Designing a minibinder against a bacterial GIY-YIG nuclease family protein

The target is a bacterial GIY-YIG nuclease family protein: MGKISDAAFKGASGEKYGFQTFTLDSKFENVGAVYVYTKRTEVDGSGVQKFLFIGQTRRLEDAMFKHEKWNCLELNGVNCVCIHLDEDEPSRMKKEEDLLNANKTPCNQ

The starting binder, our first baseline, is: DEPPAGRTLESLVRAARKLLELFGELLELAEDEEDRELVEYFFERARSRFRSAATPEELARAVEFFSAQFIRVAWHVLGDDARPLIERLRQ

Co-folded model of the target and the binder:
Amino acid sequence: MGKISDAAFKGASGEKYGFQTFTLDSKFENVGAVYVYTKRTEVDGSGVQKFLFIGQTRRLEDAMFKHEKWNCLELNGVNCVCIHLDEDEPSRMKKEEDLLNANKTPCNQ
Amino acid sequence: DEPPAGRTLESLVRAARKLLELFGELLELAEDEEDRELVEYFFERARSRFRSAATPEELARAVEFFSAQFIRVAWHVLGDDARPLIERLRQ
């Protein structure tokens, strides 16, 4: 169990989404999710997370092995992945867009 | 969960060498072609990053990253049989 914390991430719409933060060595089921790769830094006992990549997938475990994003993520210091479970594809796509519009993510290029 | 800050350069180099050894062993144990390609990718990336690290901090980050990838890949490739390799990594 690689869960570190719960977090709420705010989209451009103002909507807040509940995420669970995991270590990079965590294993997942192949379920639908919105996911955020982050660099988490502890500041005075609190986690501060810099967003590096935002994505959505219907097969979470498979998505964690994508080759090209790992180069950018490694170079930007990734150490966590945050998961918001959602089996509805239109809902996941809307949430992904909302979060992308609110955040600079160097690895979504 | 977080590794201690200030690990010595010697201990980081030892950790990196152990990790490369474990990637090599995992590659030999992978029977499926897709699994071997996955292991080989992370193995070559780890080797490259460890050799190119210019500071102890860069090496520490690389070791942390590729240790996490090793654990994920080992569970994927070997299932429960990955446990002894993962235990060795954590020693």
């Amino acid at each position: 169990m690689g869960k570190i914390s719960d977090a709420a991430f705010k989209g451009a719409s103002g909507e807040k989404y509940g995420f669970q933060t995991f270590t990079l060595d965590s294993k997942f089921e192949n379920v639908g999710a919105v996911y955020v790769y982050t660099k988490r830094t502890e500041v005075d006992g609190s986690g501060v997370q810099k967003f590096l990549f935002i994505g959505q997938t219907r097969r979470l475990e498979d998505a964690m092995f994508k080759h090209e994003k790992w180069n950018c993520l490694e170079l930007n210091g990734v150490n966590c992945v945050c998961i918001h479970l959602d089996e509805d594809e239109p809902s996941r796509m809307k949430k992904e867009e909302d979060l992308l519009n609110a955040n600079k993510t160097p690895c979504n290029q | 969960d977080e590794p201690p800050a200030g690990r010595t350069l010697e201990s980081l180099v030892r950790a990196a060498r152990k990790l490369l050894e474990l990637f090599g062993e995992l590659l030999e144990l992978a029977e499926d072609e897709e699994d071997r390609e996955l292991v080989e990718y992370f193995f070559e990336r780890a080797r490259s990053r460890f050799r190119s690290a210019a500071t102890p901090e860069e090496l520490a980050r690389a070791v942390e990253f590729f240790s996490a990838q090793f654990i994920r890949v080992a569970w994927h490739v070997l299932g429960d049989d990955a446990r002894p390799l993962i235990e060795r990594l954590r020693q």

Every structure and binding effect here is computed, presumably a reasonable guess but never a measurement.

1. We begin with Y41E/Q69M/R72M. Tyr41, on binder helix 2, touches target His67. On helix 3, Gln69 meets target Trp70, while Arg72 contacts target Asp25, Met64 and Phe65 and hydrogen-bonds to the Met64 backbone. Predicted affinity decreases, so the baseline stays. No reliable pose emerges, but removing a positive charge beside Asp25 may contribute.

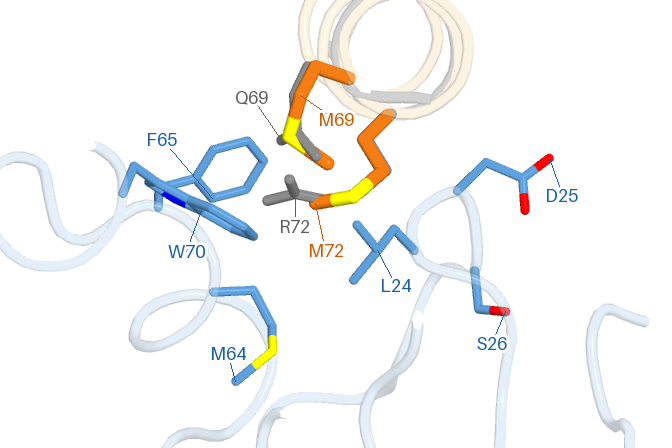
R72M/Q69M is overlaid on the baseline pose near target Asp25 and Trp70, with old side chains gray, new ones orange and target residues blue. In every panel, a dashed line is a polar contact in that particular model; the text follows the consensus of the predictions, so the two can differ.

2. Next comes R45S/F65I/R72L. Besides Arg72, this replaces Arg45 on helix 2, which hydrogen-bonds to target Asn71, and the binder's own Phe65 on helix 3, nestled among target Leu24, Trp70, Glu74 and Val78. The variant is a poorer predicted binder and is dropped. Its placement is uncertain; losing either the aromatic ring or Arg72 could be responsible.

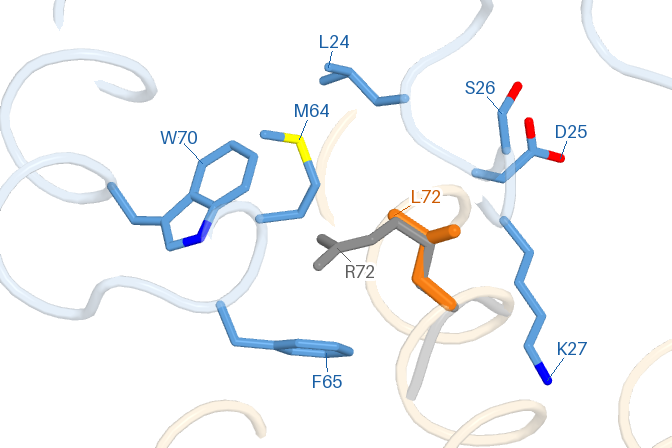
R72L is overlaid on the baseline pose near target Asp25, Met64 and Phe65.

3. A68L/Q69P/I71Q lies entirely on helix 3, where Ala68 touches target Leu24 and Asp25, Gln69 touches Trp70, and Ile71 touches Asp25. This design is expected to be a weaker binder. It cannot be positioned confidently, and proline is a natural suspect because it interrupts a helix's backbone hydrogen bonds.

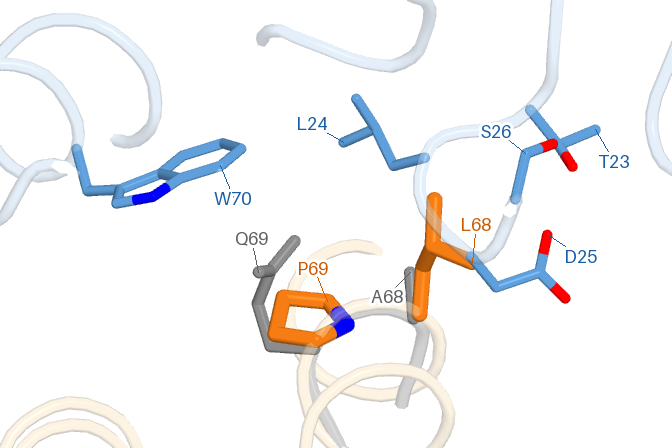
A68L/Q69P is superimposed on the baseline pose beside target Leu24, Asp25 and Trp70.

4. Y41D/F66Y/R72L revisits binder Tyr41, beside target His67, and Arg72, beside target Asp25, and also changes Phe66, which leans from helix 3 onto target Glu74. Predicted affinity decreases. There are no dependable contacts to inspect, though we have again made position 72 uncharged.

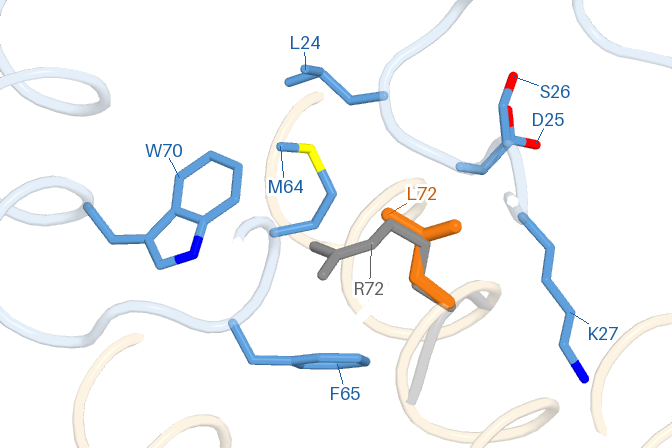
R72L is superimposed on the baseline pose beside target Asp25 and Met64.

5. Now take P3S/E40R/Y41D. Binder Pro3, in a loop, and Glu40, on helix 2, have no lasting target contact, while Tyr41 rests against target His67. Predicted affinity is essentially unchanged, and we keep the baseline. Asp41 only grazes His67, the other two remain unengaged, and binder Phe66 leaves target Glu74. Since Y41D is tolerated here, suspicion in trial 4 shifts toward its companions.

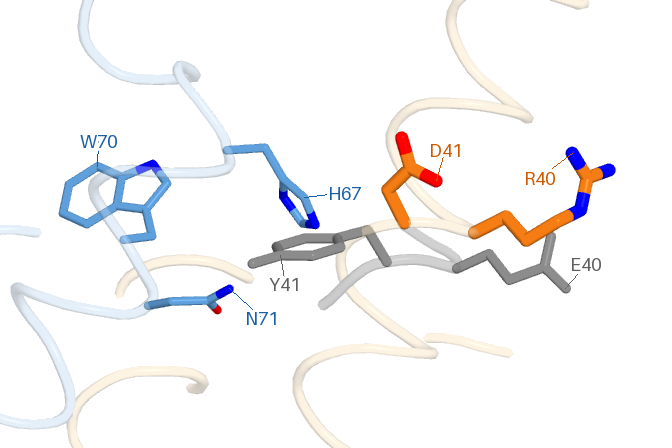
Y41D/E40R is shown with target His67, Trp70 and Asn71.

6. D1Q/F65M/I71N changes the binder's unengaged first residue, its ring against target Leu24, Trp70, Glu74 and Val78, and its isoleucine against Asp25. The result is a poorer predicted binder. The pose is unresolved, but flexible methionine may fill that largely hydrophobic patch less well than phenylalanine.

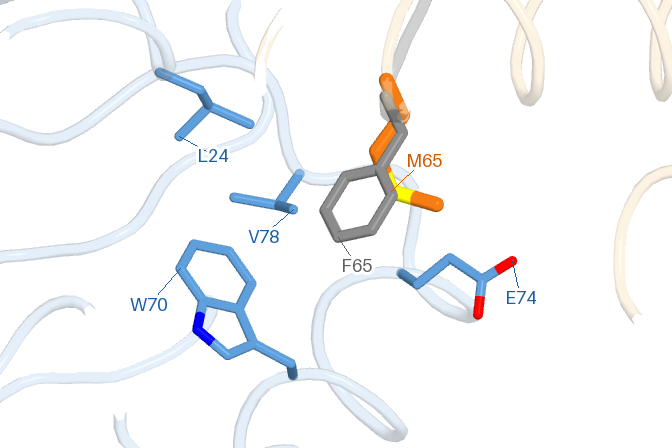
F65M is overlaid on the baseline pose among target Leu24, Trp70, Glu74 and Val78.

7. In R45N/Q69F/V73F, Arg45 starts against target Asn71, Gln69 against Trp70, and Val73, on helix 3, just brushes target Phe65. Predicted affinity holds about steady, and the baseline stays. Asn45 keeps the hydrogen bond, Phe69 meets Trp70 and Phe73 reaches target Phe65, but binder Arg72 loses its backbone bond to Met64. Gains and losses may cancel.

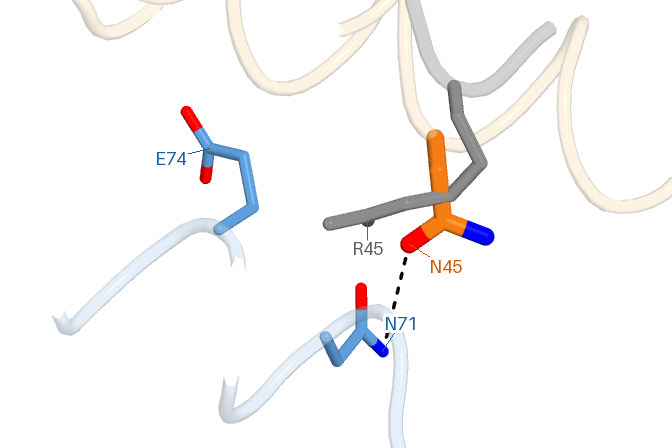
R45N appears beside target Asn71 and Glu74.

8. Q69M/R72K/H76R runs along one face of helix 3. Gln69 touches target Trp70, Arg72 spans target Asp25, Met64 and Phe65, and His76 touches that same phenylalanine. Predicted affinity increases greatly, and this becomes the baseline. Met69 now contacts both target Leu24 and Trp70. Lys72 keeps the arginine's neighbors, hydrogen-bonds to the target's Ser26 backbone and forms a salt bridge with its Glu61. Arg76 stays on Phe65 and pairs with target Asp62. Fuller hydrophobic contact and better charge pairing probably help, though we cannot credit any single mutation.

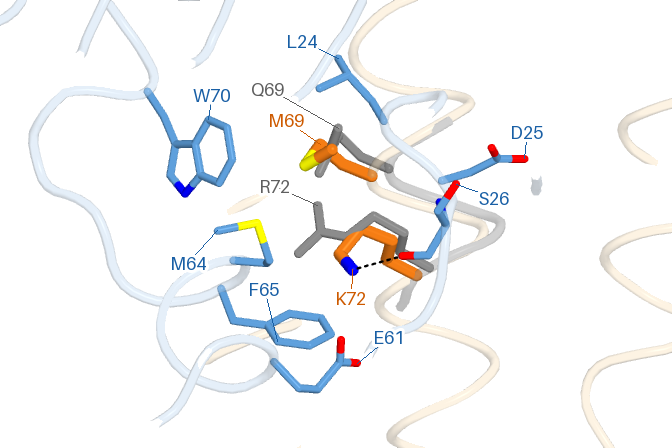
R72K/Q69M is shown with target Leu24, Ser26, Glu61 and Trp70.

9. D35T/K72R/R76H changes noncontacting Asp35 on helix 2, plus the binder residues paired with target Glu61 and Asp62. The variant is expected to be a weaker binder and is set aside. Both salt bridges vanish: Arg72 bonds to the target's Leu24 backbone, and His76 retains only target Phe65. Thr35 touches no target residue, which suggests that Lys72, Arg76 or both contribute beyond Met69.

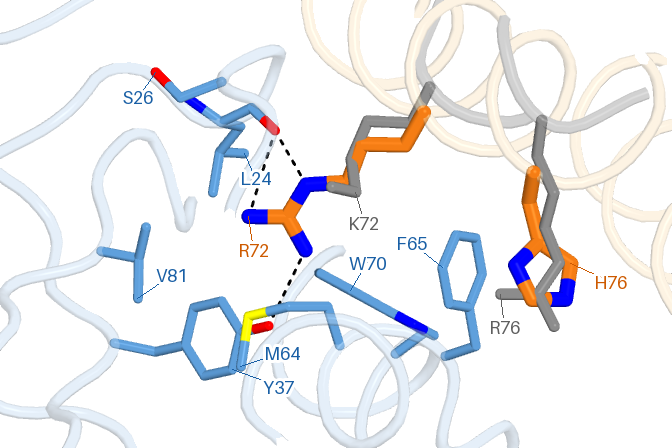
K72R/R76H appears with target Leu24, Ser26, Met64 and Phe65.

10. Consider L38Y/I71R/R76Y. Leu38, on helix 2, and Arg76 both touch target Phe65; Arg76 also pairs with Asp62, and Ile71 rests on Asp25. This is a much poorer predicted binder. Both tyrosines contact Phe65, but the Asp62 pairing goes. Arg71 gains a salt bridge to Asp25 while Arg90, on binder helix 4, loses its own, so the arginines may be competing for one partner.

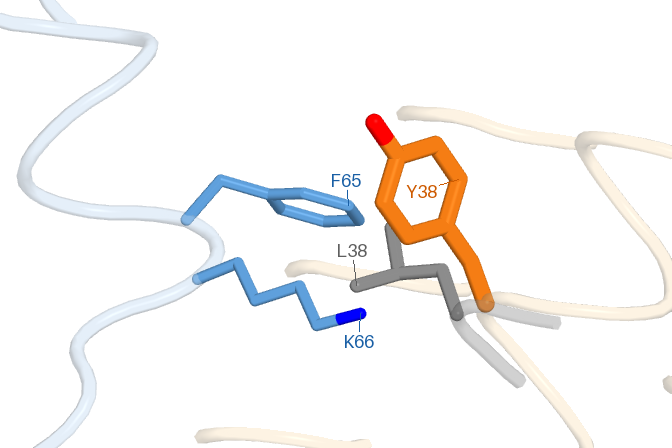
L38Y is drawn beside target Phe65 and Lys66.

11. D1N/V13R/W75R alters binder residues with no persistent target contact, in the opening loop, helix 1 and helix 3 respectively. The design is expected to be a stronger binder and becomes the baseline. Of the new residues, only Arg75 engages the target, hydrogen-bonding to the Asp25 backbone. Elsewhere, binder Tyr41 gains contact with target Trp70, and Arg76 loses its bridge to Asp62. The new bond may help, as may added positive charge near an acidic surface.

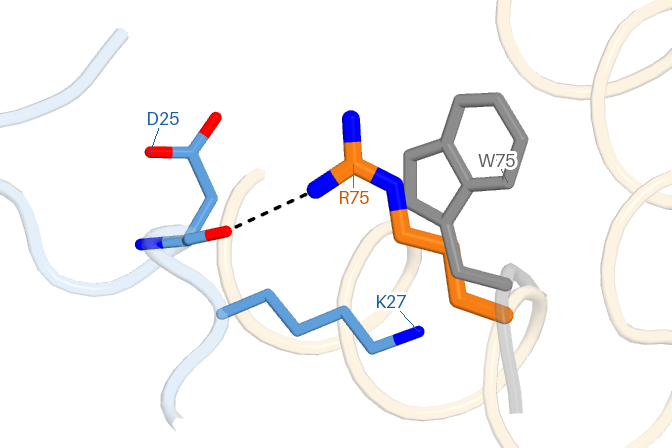
W75R is shown with target Asp25 and Lys27.

12. With E40R/F66Y/V73I, we change unengaged Glu40, Phe66 against target Glu74, and Val73, now resting on target Phe65. Predicted affinity decreases sharply, so the baseline stands. Tyr66 hydrogen-bonds to Glu74, and binder Arg49 to target Asn71, but Ile73 scarcely reaches Phe65. Binder Tyr41 also loses its contact with target Trp70 and the hydrogen bonds it makes in the baseline to Asn71 and the His67 backbone. Those losses plausibly outweigh the additions.

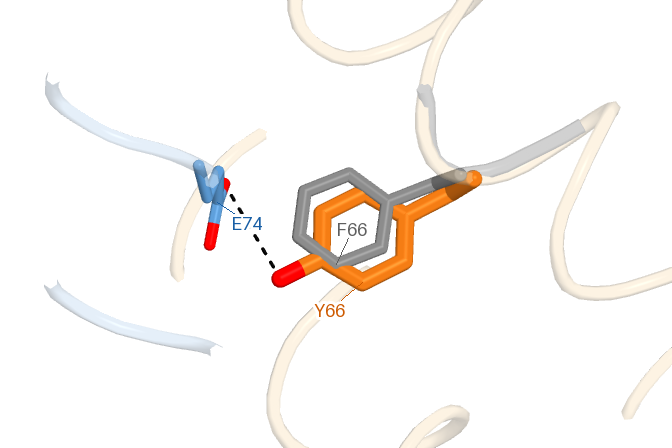
F66Y appears next to target Glu74.

13. Y41N/R49K/R76Y replaces Tyr41, against target His67, Trp70 and Asn71; Arg49 on helix 2, which pairs with target Glu74 and touches Leu75; and Arg76, on target Phe65. We get a far poorer predicted binder. Asn41 makes no stable contact, Lys49 keeps the salt bridge but misses Leu75, and Tyr76 stays on Phe65. Shorter reach on helix 2 and lost charge at 76 could both matter.

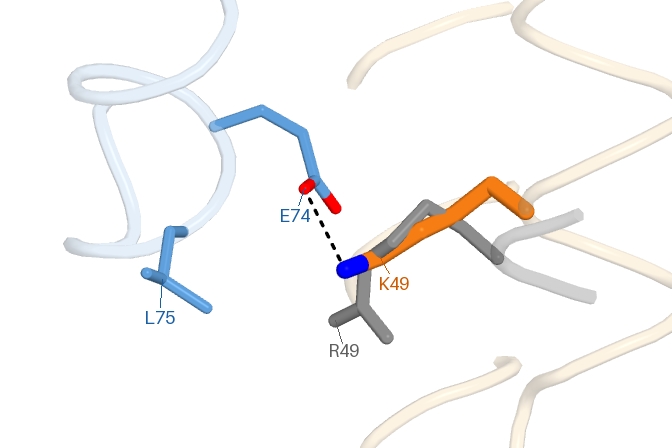
R49K is drawn with target Glu74 and Leu75.

14. In F42V/A68Y/R76I, Phe42 on helix 2 starts against target Trp70, Ala68 against Leu24, and Arg76 against target Phe65. There is a large decrease in predicted affinity. Without a trustworthy pose we can only speculate: valine may leave a gap, and tyrosine may crowd a space suited to alanine.

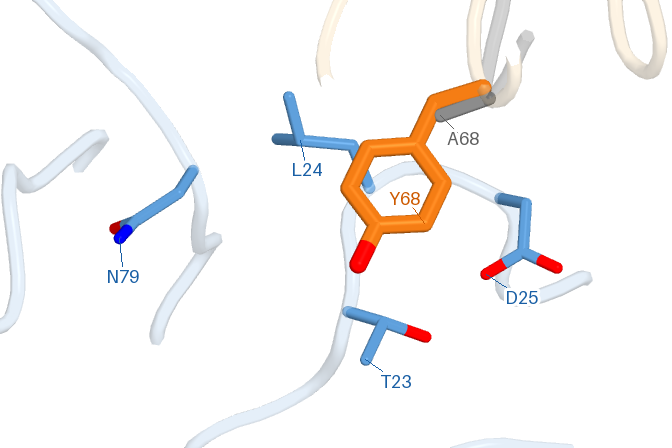
A68Y is overlaid on the baseline pose near target Leu24 and Asp25.

15. R49V/F65Q/I71A changes the arginine on target Glu74 and Leu75, the ring among Leu24, Trp70, Glu74 and Val78, and the isoleucine on Asp25. This is expected to be a much weaker binder. Val49 and Ala71 hardly reach their partners. Gln65 hydrogen-bonds to the Glu74 and Val78 backbones, but both it and binder Met69 lose Leu24. Polar bonds apparently cannot repay the lost packing and salt bridge.

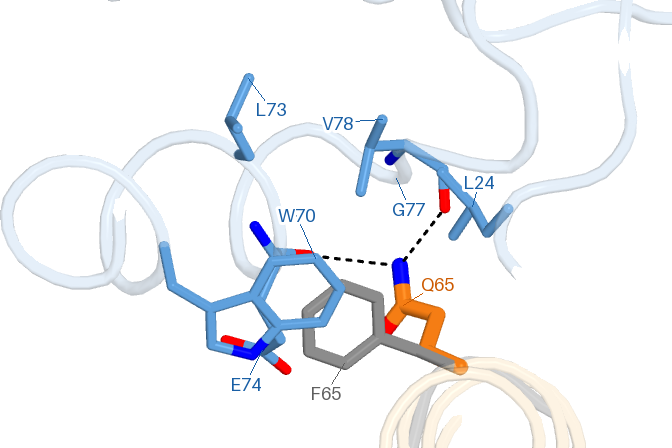
F65Q is shown among target Leu24, Trp70, Glu74 and Val78.

16. Now I71L/K72M/R76N. Ile71 touches target Asp25, and Arg76 target Phe65. In this baseline, Lys72 contacts target Leu24, Asp25, Met64 and Phe65 and bonds to the Ser26 backbone. Predicted affinity decreases steeply. Leu71 and Asn76 retain their neighbors, but Met72 touches only target Phe65 and Trp70, and binder Arg45, Arg49 and Val73 lose packing. Methionine cannot replace lysine's charged, hydrogen-bonding tip, which likely contributes.

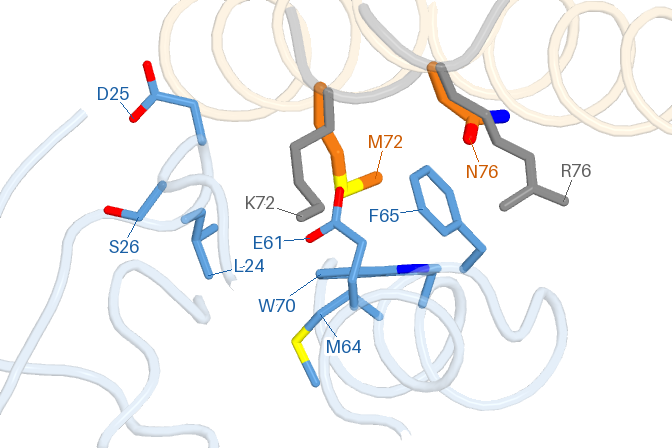
K72M/R76N appears with target Asp25, Ser26, Phe65 and Trp70.

17. L38Y/R45Y/R76F puts aromatic rings in place of Leu38 and Arg76, both on target Phe65, and Arg45, on target Asn71. The variant is a much poorer predicted binder. Tyr38 bonds to that phenylalanine's backbone, Phe76 stays against it, and Tyr45 bonds to target Glu74. Yet binder Tyr41 loses target His67 and Trp70, so the rings may shift helix 2.

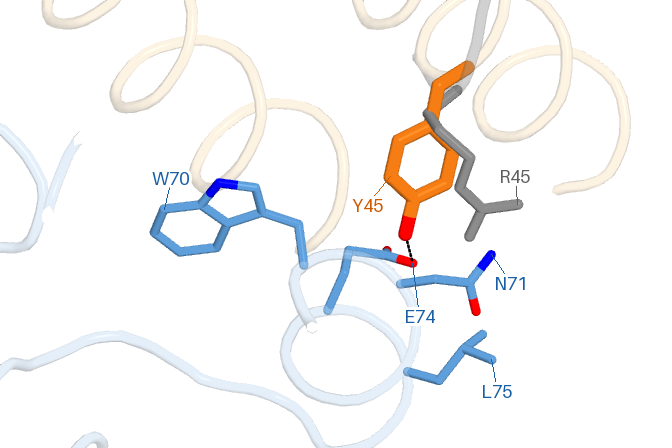
R45Y is drawn beside target Asn71 and Glu74.

18. R49H/A62H/R76Y alters Arg49, on target Glu74 and Leu75; Ala62 on helix 3, which skims Glu74; and Arg76, on target Phe65. A far weaker binder is expected. His49 offers Glu74 only a hydrogen bond, His62 finds no steady partner, Tyr76 keeps Phe65, and binder Arg45 loses packing against target Asn71. Losing the salt bridge and positive charge is a likely cause.

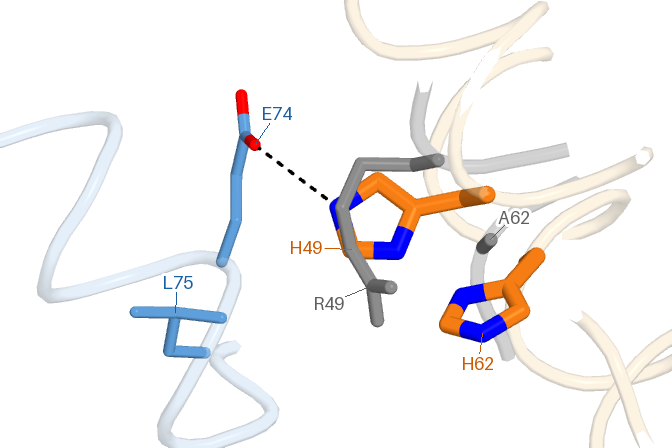
R49H/A62H is shown with target Glu74 and Leu75.

19. R45H/R49Y/I71N replaces Arg45 on target Asn71, Arg49 on Glu74 and Leu75, and Ile71 on Asp25. Predicted affinity decreases, and the baseline stays. His45 only brushes target Asn71, which Tyr49 now hydrogen-bonds, while the binder's new Asn71 bonds to Asp25. Target Glu74 pairs with binder Arg61 instead of position 49 and loses binder Phe66. The substitute polar contacts may not make up for reduced packing.

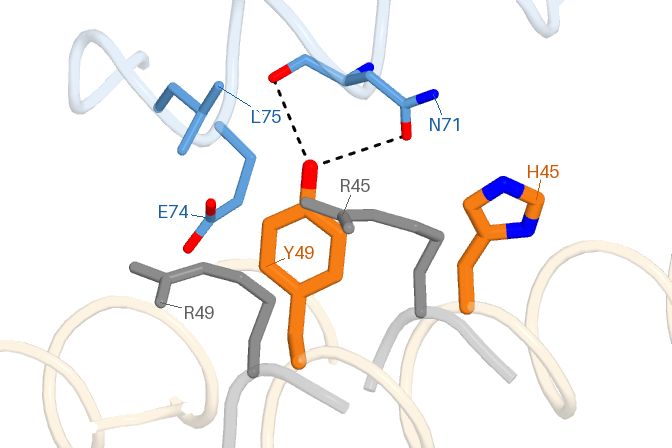
R49Y/R45H appears with target Asn71, Glu74 and Leu75.

The best design comes from trial 11, carries D1N/V13R/Q69M/R72K/W75R/H76R, and is a far better predicted binder than the start: NEPPAGRTLESLRRAARKLLELFGELLELAEDEEDRELVEYFFERARSRFRSAATPEELARAVEFFSAMFIKVARRVLGDDARPLIERLRQ

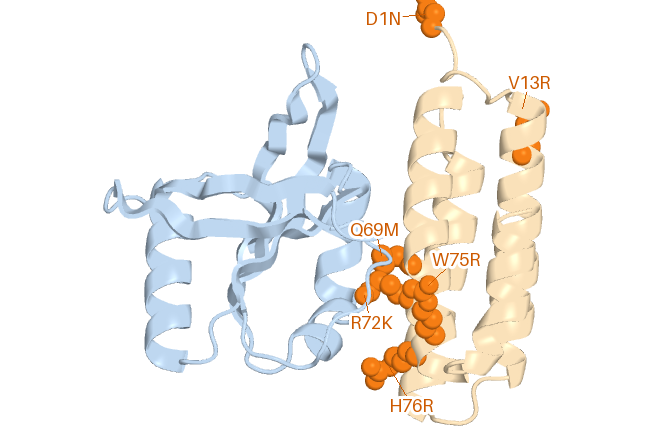
The whole final complex shows the target in pale blue and the binder in pale orange, with side chains that differ from the start as orange spheres.

So what does this target want? Since mutations always come in groups, preferences at single positions are inferences. The predictions favor a hydrophobic center on target Leu24 and Trp70, supplied by binder Phe42, Phe65, Met69 and a small Ala68. Alongside it, binder Leu38 and Val73 cover target Phe65, Ile71 rests on Asp25, and Phe66 on Glu74.

Around that center, they favor long, positive side chains: Lys72 and Arg75 for the target's Asp25–Ser26 backbone, Arg90 for Asp25, Arg49 for Glu74, and Arg76 beside target Phe65. Binder Tyr41 and Arg45 supply hydrogen bonds to target Asn71, although the starting design tolerates replacing either.

The predictions argue against uncharged residues at binder positions 49, 72 and 76, shrinking the central rings, proline in helix 3, and new polar contacts that come at the expense of existing packing.